# Mutating a helical minibinder against a polymerase nucleotidyl transferase domain

The target, a polymerase nucleotidyl transferase domain-containing protein from unclassified Candidatus Omnitrophota: MAERRIEEAVNLIKGFLERRQIKVERVVIFGSYAKGNYTKDSDIDVGIVSESFEDKDIFQKAEMLKGLNWLLVERVNLPFDIVPISLEEWRQSSSLIVEFIKEGEVLSL

The starting minibinder, 82 residues long: MEEFRRLLRASRARAAYLRREAEGRIKSPRLRRLFAYFDRETQRKLRRFDELIREGADPEELARQAFKVVYNLEERADILAQ

Structure prediction before any mutation:
Amino acid sequence: MAERRIEEAVNLIKGFLERRQIKVERVVIFGSYAKGNYTKDSDIDVGIVSESFEDKDIFQKAEMLKGLNWLLVERVNLPFDIVPISLEEWRQSSSLIVEFIKEGEVLSL
Amino acid sequence: MEEFRRLLRASRARAAYLRREAEGRIKSPRLRRLFAYFDRETQRKLRRFDELIREGADPEELARQAFKVVYNLEERADILAQ
């Protein structure tokens, strides 16, 4: 049941980003949900890896993604937490978010 | 580190402002529910941000939490613009 909603969320994310001309290198589901430890108080972390986030600060990234979480809350009704990740961050071995994702289960595009 | 503390203070002030501005202004029951959801998420994100700052978390982790705060505030502001 949650897996189907996750698949729907990924499709919605891809469509949203395509309309905004934001190239998606990878969409990853991680955190407690990916490890099977989901509770009603847990967020589902959704990493969006894109070269379009290169050289963007947090305010610019938030503007690029404005409206996405609305869409997800309304259409999927799951507690997603959006994490924009630049392609450079994704490739670095010292990145804490990348290390965290690699230690858990990952659902890639 | 001082940048993160400044952002925490500014974000708390903006969250309070947006909540005050929302009172009576949102007409749609749907948008009111969305605003309430993002208001709760903003408070959760702010508490976690405060905790990470006090714990001296790594700058990357702090930056990630800062984004979650800013993004939730932008969603609330966008609802008010409707």

The site combined a largely hydrophobic helical surface on the target (I58, F59, A62, L65, W70, V73) with neighbouring strand residues (I82, V83, P84) and an acidic patch (D43, D45, D81). The binder met it mainly with helices 2 and 3. All structures and binding effects described here were computed, and none was measured.

Each candidate was compared with its parent, the best design up to that point. Mutations always refer to the binder.

## 1. R30I and R64V

R30I with R64V was predicted to leave binding about the same, and the parent stayed. In helix 2, isoleucine gave up the salt bridge from R30 to target E74. In helix 3, valine rested against target V83 and I97 just as R64 had, suggesting that the arginine had served there mainly through its nonpolar stem. Neither arginine appeared essential.

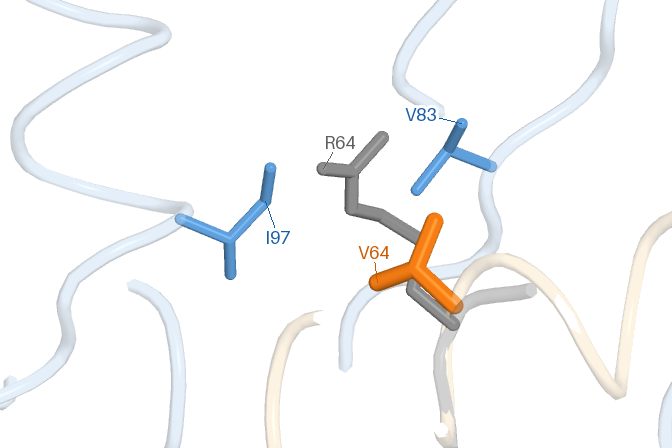
R64V beside target V83 and I97, with the old side chain in gray, the new one in orange and target residues in blue. These views use one predicted model apiece and draw its polar contacts as dashes; the description keeps to bonds found in a majority of the models.

## 2. L31P and Y71Q

Combining L31P and Y71Q brought a large predicted loss, with no reliable model of the complex. Binder L31 had touched target W70. Binder Y71, in helix 3, had nestled among target A62, L65, N69 and I82 and hydrogen-bonded to the backbone of L65 and N69. Glutamine lacks the ring to fill that space, while proline could have disrupted helix 2. Either might explain the result.

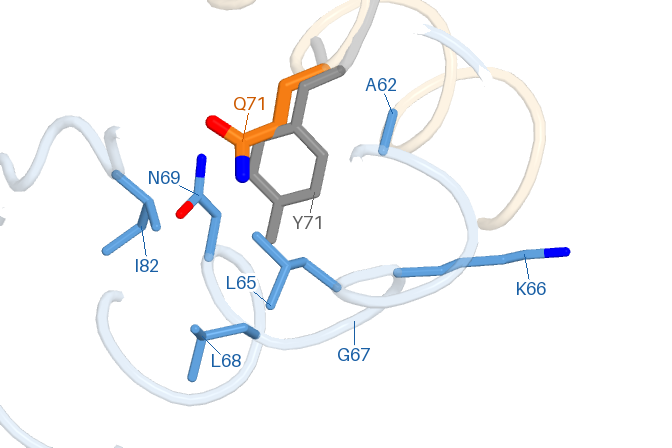
Y71Q with target A62, L65, K66, G67, L68, N69 and I82.

## 3. E61A, F67M and Y71S

E61A, F67M and Y71S together were expected to reduce affinity sharply, and no dependable binding arrangement emerged. Binder E61 had made no lasting contact, but F67 had lain against target I58, K61, A62 and P84, one helical turn from binder Y71. A flexible methionine and a small serine probably could not replace the broad surfaces of those adjacent rings.

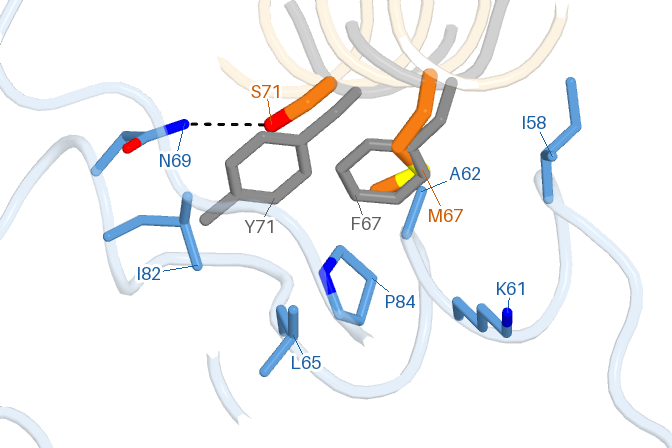
F67M and Y71S with target I58, K61, A62, L65, N69, I82 and P84.

## 4. E60W and I79W

With E60W and I79W, predicted affinity hardly moved, and neither was kept. Binder E60, early in helix 3, had hydrogen-bonded to target S95 and the backbone of L96 and I97, while sitting near the negative charge of E89. Tryptophan traded those interactions for nonpolar contact with target L96, I97 and F100, perhaps an even exchange. At the helix's other end, binder W79 met target W70 as isoleucine had.

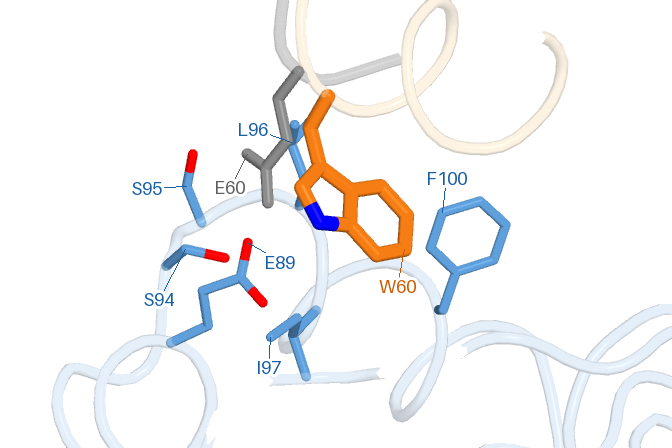
E60W with target E89, S94, S95, L96, I97 and F100.

## 5. L34I and K68R

The pair L34I and K68R made little predicted difference, so the parent was retained. The helix 2 isoleucine touched target W70 and E74, where leucine had touched V73 and E74. In helix 3, arginine preserved the salt bridge to target D81 but lost the one to D45. Both mutations conserved the side chain's character, which may be why they were tolerated.

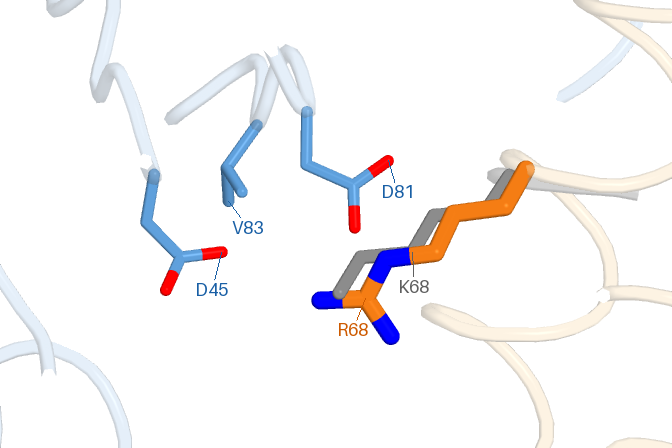
K68R with target D45, D81 and V83.

## 6. R44K and E74A

R44K and E74A were predicted to improve binding, and this candidate became the parent. Lysine in helix 2 maintained the salt bridge to target D43. Binder E74, in helix 3, had sat close to target E63, whereas alanine was uncharged and only grazed target A62 and K66. Relief of repulsion between the glutamates was the likeliest explanation, although the mutations were not tested separately.

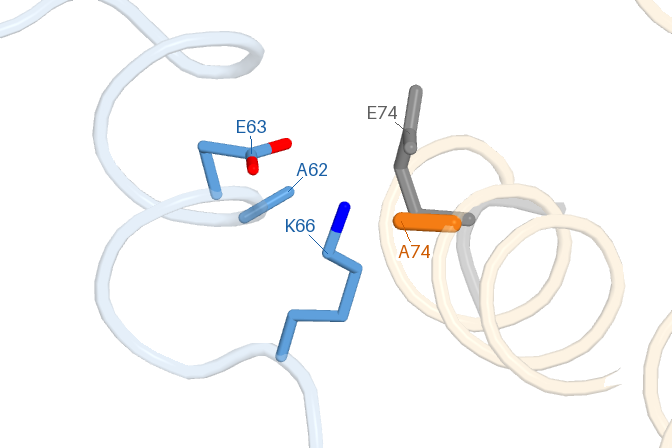
E74A with target A62, E63 and K66.

## 7. F38G and I79V

Introducing F38G and I79V left expected affinity essentially unchanged, and they were not adopted. Glycine removed the helix 2 ring that had leaned on target N69 and W70, and valine only brushed W70. Binder E75 gained a hydrogen bond to that tryptophan's backbone, and binder E41 no longer sat near target D81. These shifts may have compensated, but the ring at 38 appeared dispensable here.

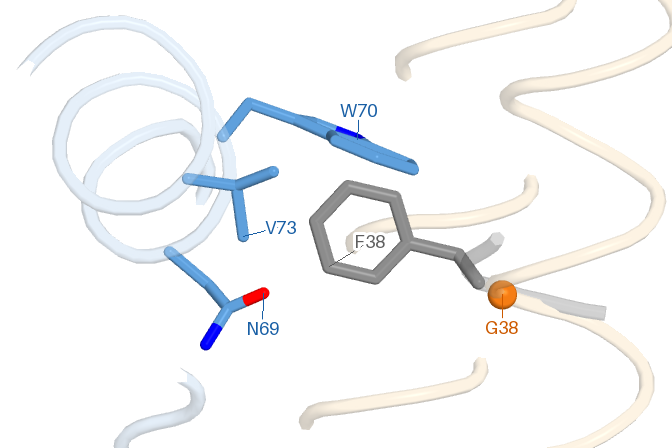
F38G with target N69, W70 and V73.

## 8. R30P and Q82E

A large predicted loss followed R30P and Q82E. Proline removed the salt bridge to target E74, and binder L34 also lost touch with that residue. The terminal glutamate still contacted target W70. Since candidate 1 had shed the same bridge without apparent cost, strain from proline at the start of helix 2 or the added negative charge seemed a more plausible cause.

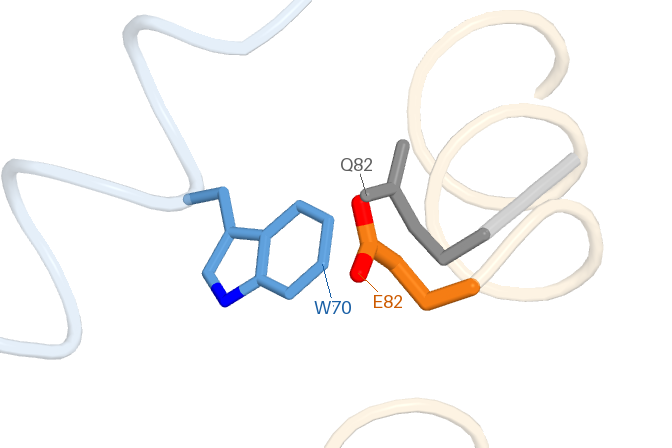
Q82E beside target W70.

## 9. E75D and I79V

E75D paired with I79V was expected to reduce affinity. Binder E75, in helix 3, had lain against target G67 and hydrogen-bonded to the backbone of G67 and N69. The shorter aspartate bonded to G67 and W70 instead and lost the close packing. Valine still met target W70 and had been tolerated in candidate 7, which pointed, without proof, to the shortened reach at 75.

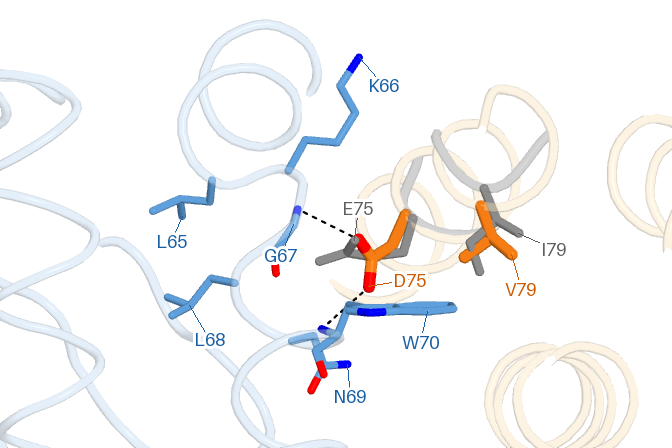
E75D and I79V with target L65, K66, G67, L68, N69 and W70.

## 10. L7F and F38H

L7F and F38H were predicted to impair binding severely. In helix 1, phenylalanine lost the leucine's faint contact with target I58 and F59. Histidine at 38 kept target N69 but lost W70, and binder E60 lost its hydrogen bond to target S95. Given the tolerance of F38G, these contacts explained the size of the loss poorly. A polar ring at 38 or extra bulk at 7 may have fitted badly.

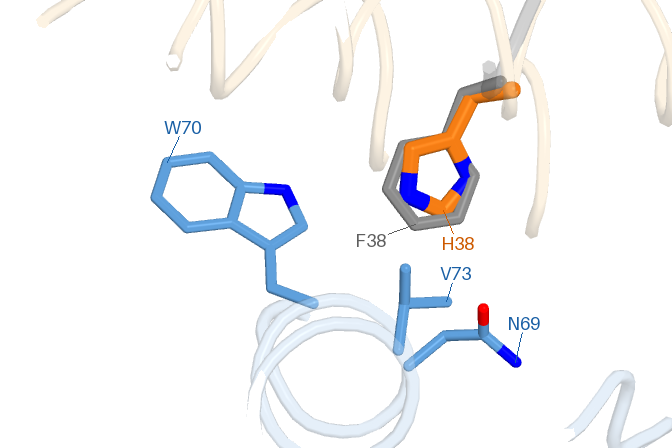
F38H with target N69, W70 and V73.

## 11. A63L, D78N and I79R

A63L, D78N and I79R produced a predicted gain, and all were carried forward in the new parent. Along helix 3, leucine just reached target I58, while asparagine removed a negative charge and kept contact with target K66, though not W70. Arginine at 79 lay against target W70 and added a salt bridge to target E74, a good match for a long nonpolar stem with a charged tip.

Elsewhere, binder F35 and F38 gained contact with target W70 and V73 respectively, while binder K45 lost its bridge to target D43. No single mutation could be credited.

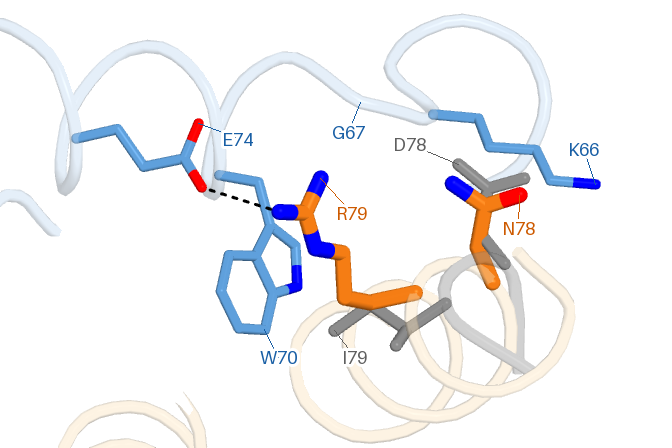
D78N and I79R with target K66, G67, W70 and E74.

## 12. R32L, E60D and L80I

The combination of R32L, E60D and L80I was predicted to impair binding. Binder positions 32 and 80 made no persistent target contact before or after. Aspartate at 60 lost the hydrogen bond to target S95 and, unlike the earlier tryptophan, offered nothing in exchange. That may have contributed, though effects of the other mutations on the binder's fold remained possible.

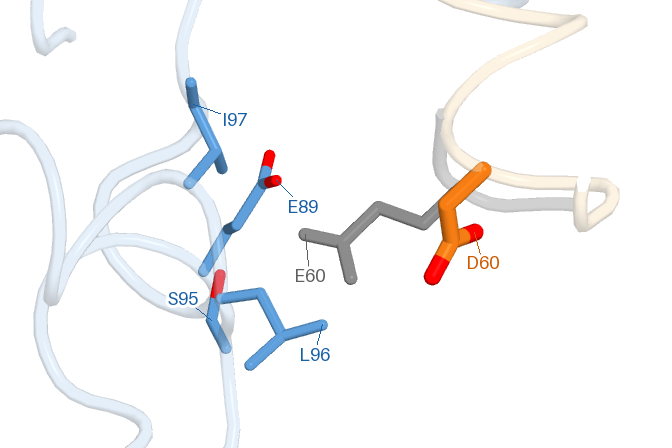
E60D with target E89, S95, L96 and I97.

## 13. T42V, E55Q and E61V

For T42V, E55Q and E61V, the outcome was a steep predicted loss. None of the original residues had engaged the target consistently, and only V61 came to skim target L96. Binder F35 and F38 lost contact with target W70 and V73, but other contacts appeared, including a bridge from binder K45 to target D43. The contacts gave no clear explanation.

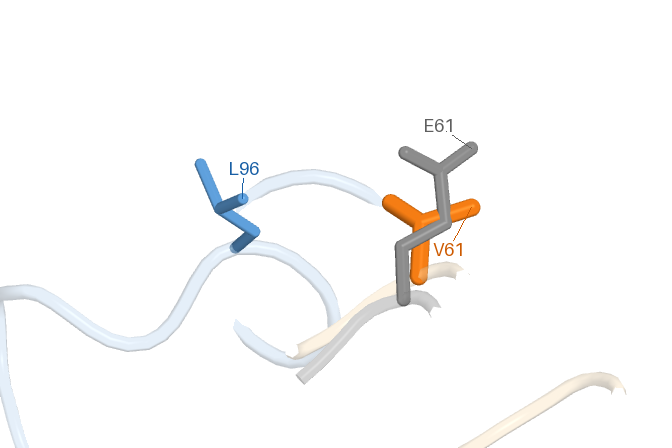
E61V beside target L96.

## 14. K45H and R79V

K45H with R79V was expected to reduce affinity. Histidine in helix 2, shorter than lysine and mostly neutral, lost the salt bridge to target D81 and made only glancing contact with D43 and D81. Valine at 79 stayed against target W70 but could not pair with target E74. Removing positive charge opposite the target's acids probably accounted for the result, although each position's share was unresolved.

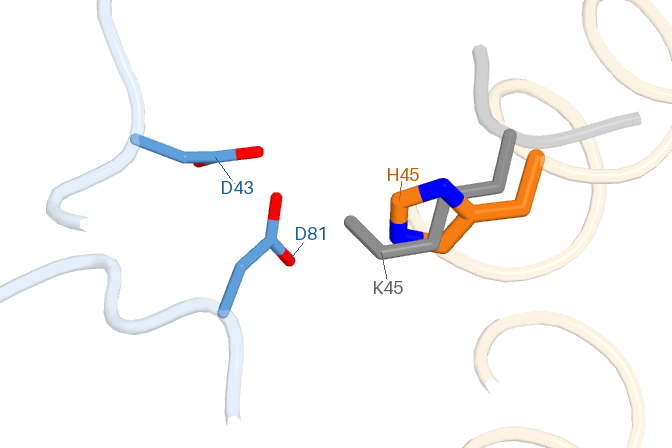
K45H with target D43 and D81.

## 15. F38L, E60V and Y71E

F38L, E60V and Y71E were predicted to impair binding greatly, and the complex could not be modelled with confidence. Binder F38 had covered target N69, W70 and V73, and binder E60 had bonded to target S95. Both positions had tolerated substitution before, so suspicion fell on Y71E, which would put a charge into the largely nonpolar space beside target A62, L65 and I82.

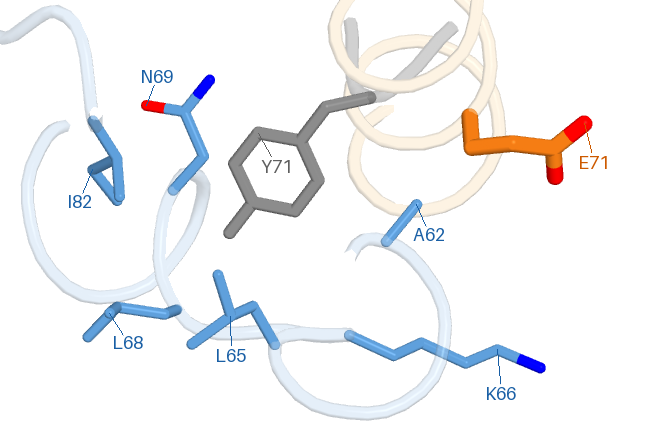
Y71E, laid onto the parent's pose, with target A62, L65, K66, L68, N69 and I82.

## 16. R64K and F67K

R64K and F67K led to a major predicted loss, leaving the binder's placement uncertain. Binder R64 had touched target I97, but valine had served at that position earlier. F67K was the likelier cause, since it replaced the ring against target I58, A62 and P84 with a positive charge that would also lie near target K61.

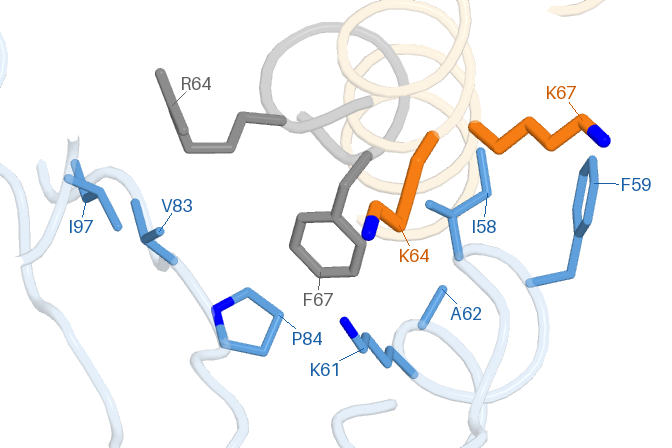
F67K and R64K, laid onto the parent's pose, with target I58, F59, K61, A62, V83, P84 and I97.

## 17. E41Y, K45Y and N78Q

Together, E41Y, K45Y and N78Q were expected to reduce affinity substantially, and no credible bound structure resulted. Binder E41 had sat near target D43 and D81, K45 had paired with D81, and N78 had touched target K66. Any relief of repulsion at 41 may have been outweighed by losing the lysine's salt bridge and crowding the acidic patch with bulky rings.

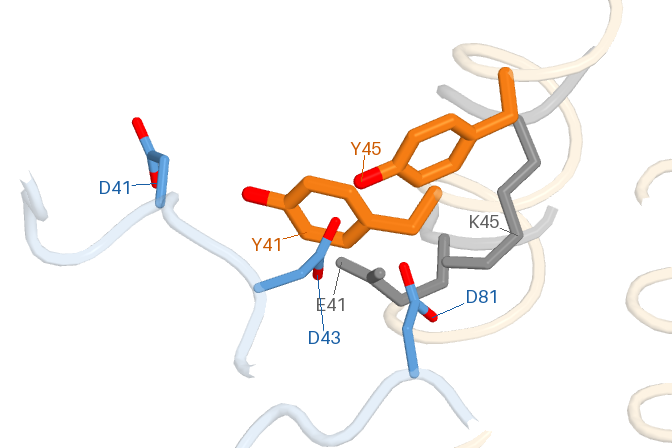
E41Y and K45Y, laid onto the parent's pose, with target D41, D43 and D81.

## The final design

The best design was candidate 11: MEEFRRLLRASRARAAYLRREAEGRIKSPRLRRLFAYFDRETQKKLRRFDELIREGADPEELLRQAFKVVYNLAERANRLAQ

It carried R44K, A63L, E74A, D78N and I79R. It was predicted to bind far better than the starting design, and its interface was modelled with confidence.

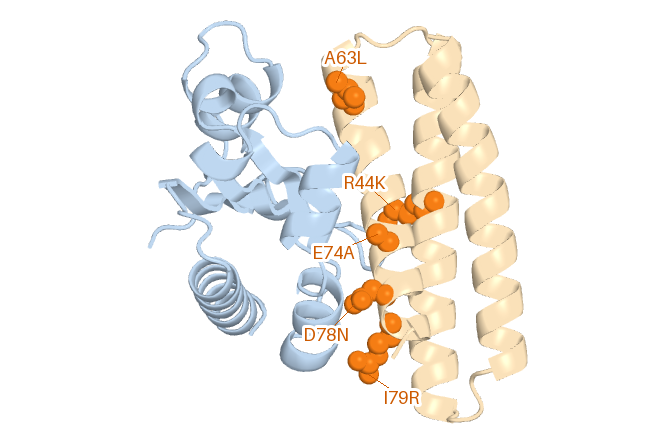
The final complex, with the target in pale blue, the binder in pale orange and side chains that differ from the start as orange spheres.

## What this target wants from a binder

The predictions favored an aromatic core on binder helix 3: F67 against target I58, K61, A62 and P84, and Y71 among target A62, L65, N69 and I82, with its backbone hydrogen bonds intact. Every candidate that replaced either ring suffered a large predicted loss, though each also carried other mutations. Nearby, glutamate at binder 75 appeared to have the length needed to engage the target backbone from G67 to W70.

Around that core, the models favored complementary charge: positive side chains at binder 44, 45 and 68 facing target D43, D45 and D81, and arginine at 79 spanning target W70 and E74. A small neutral residue at binder 74 avoided repulsion from target E63. Binder positions 34, 38 and 64 allowed some variation, and 60 accepted either a hydrogen-bonding glutamate or a tryptophan with nonpolar contacts of its own.

The predictions argued against proline early in helix 2, charged or small polar replacements for the core rings, shortening the glutamates at binder 60 and 75 to aspartate, and giving up lysine at 45. They also called for care at positions with no target contact, where mutations could still accompany a large predicted loss.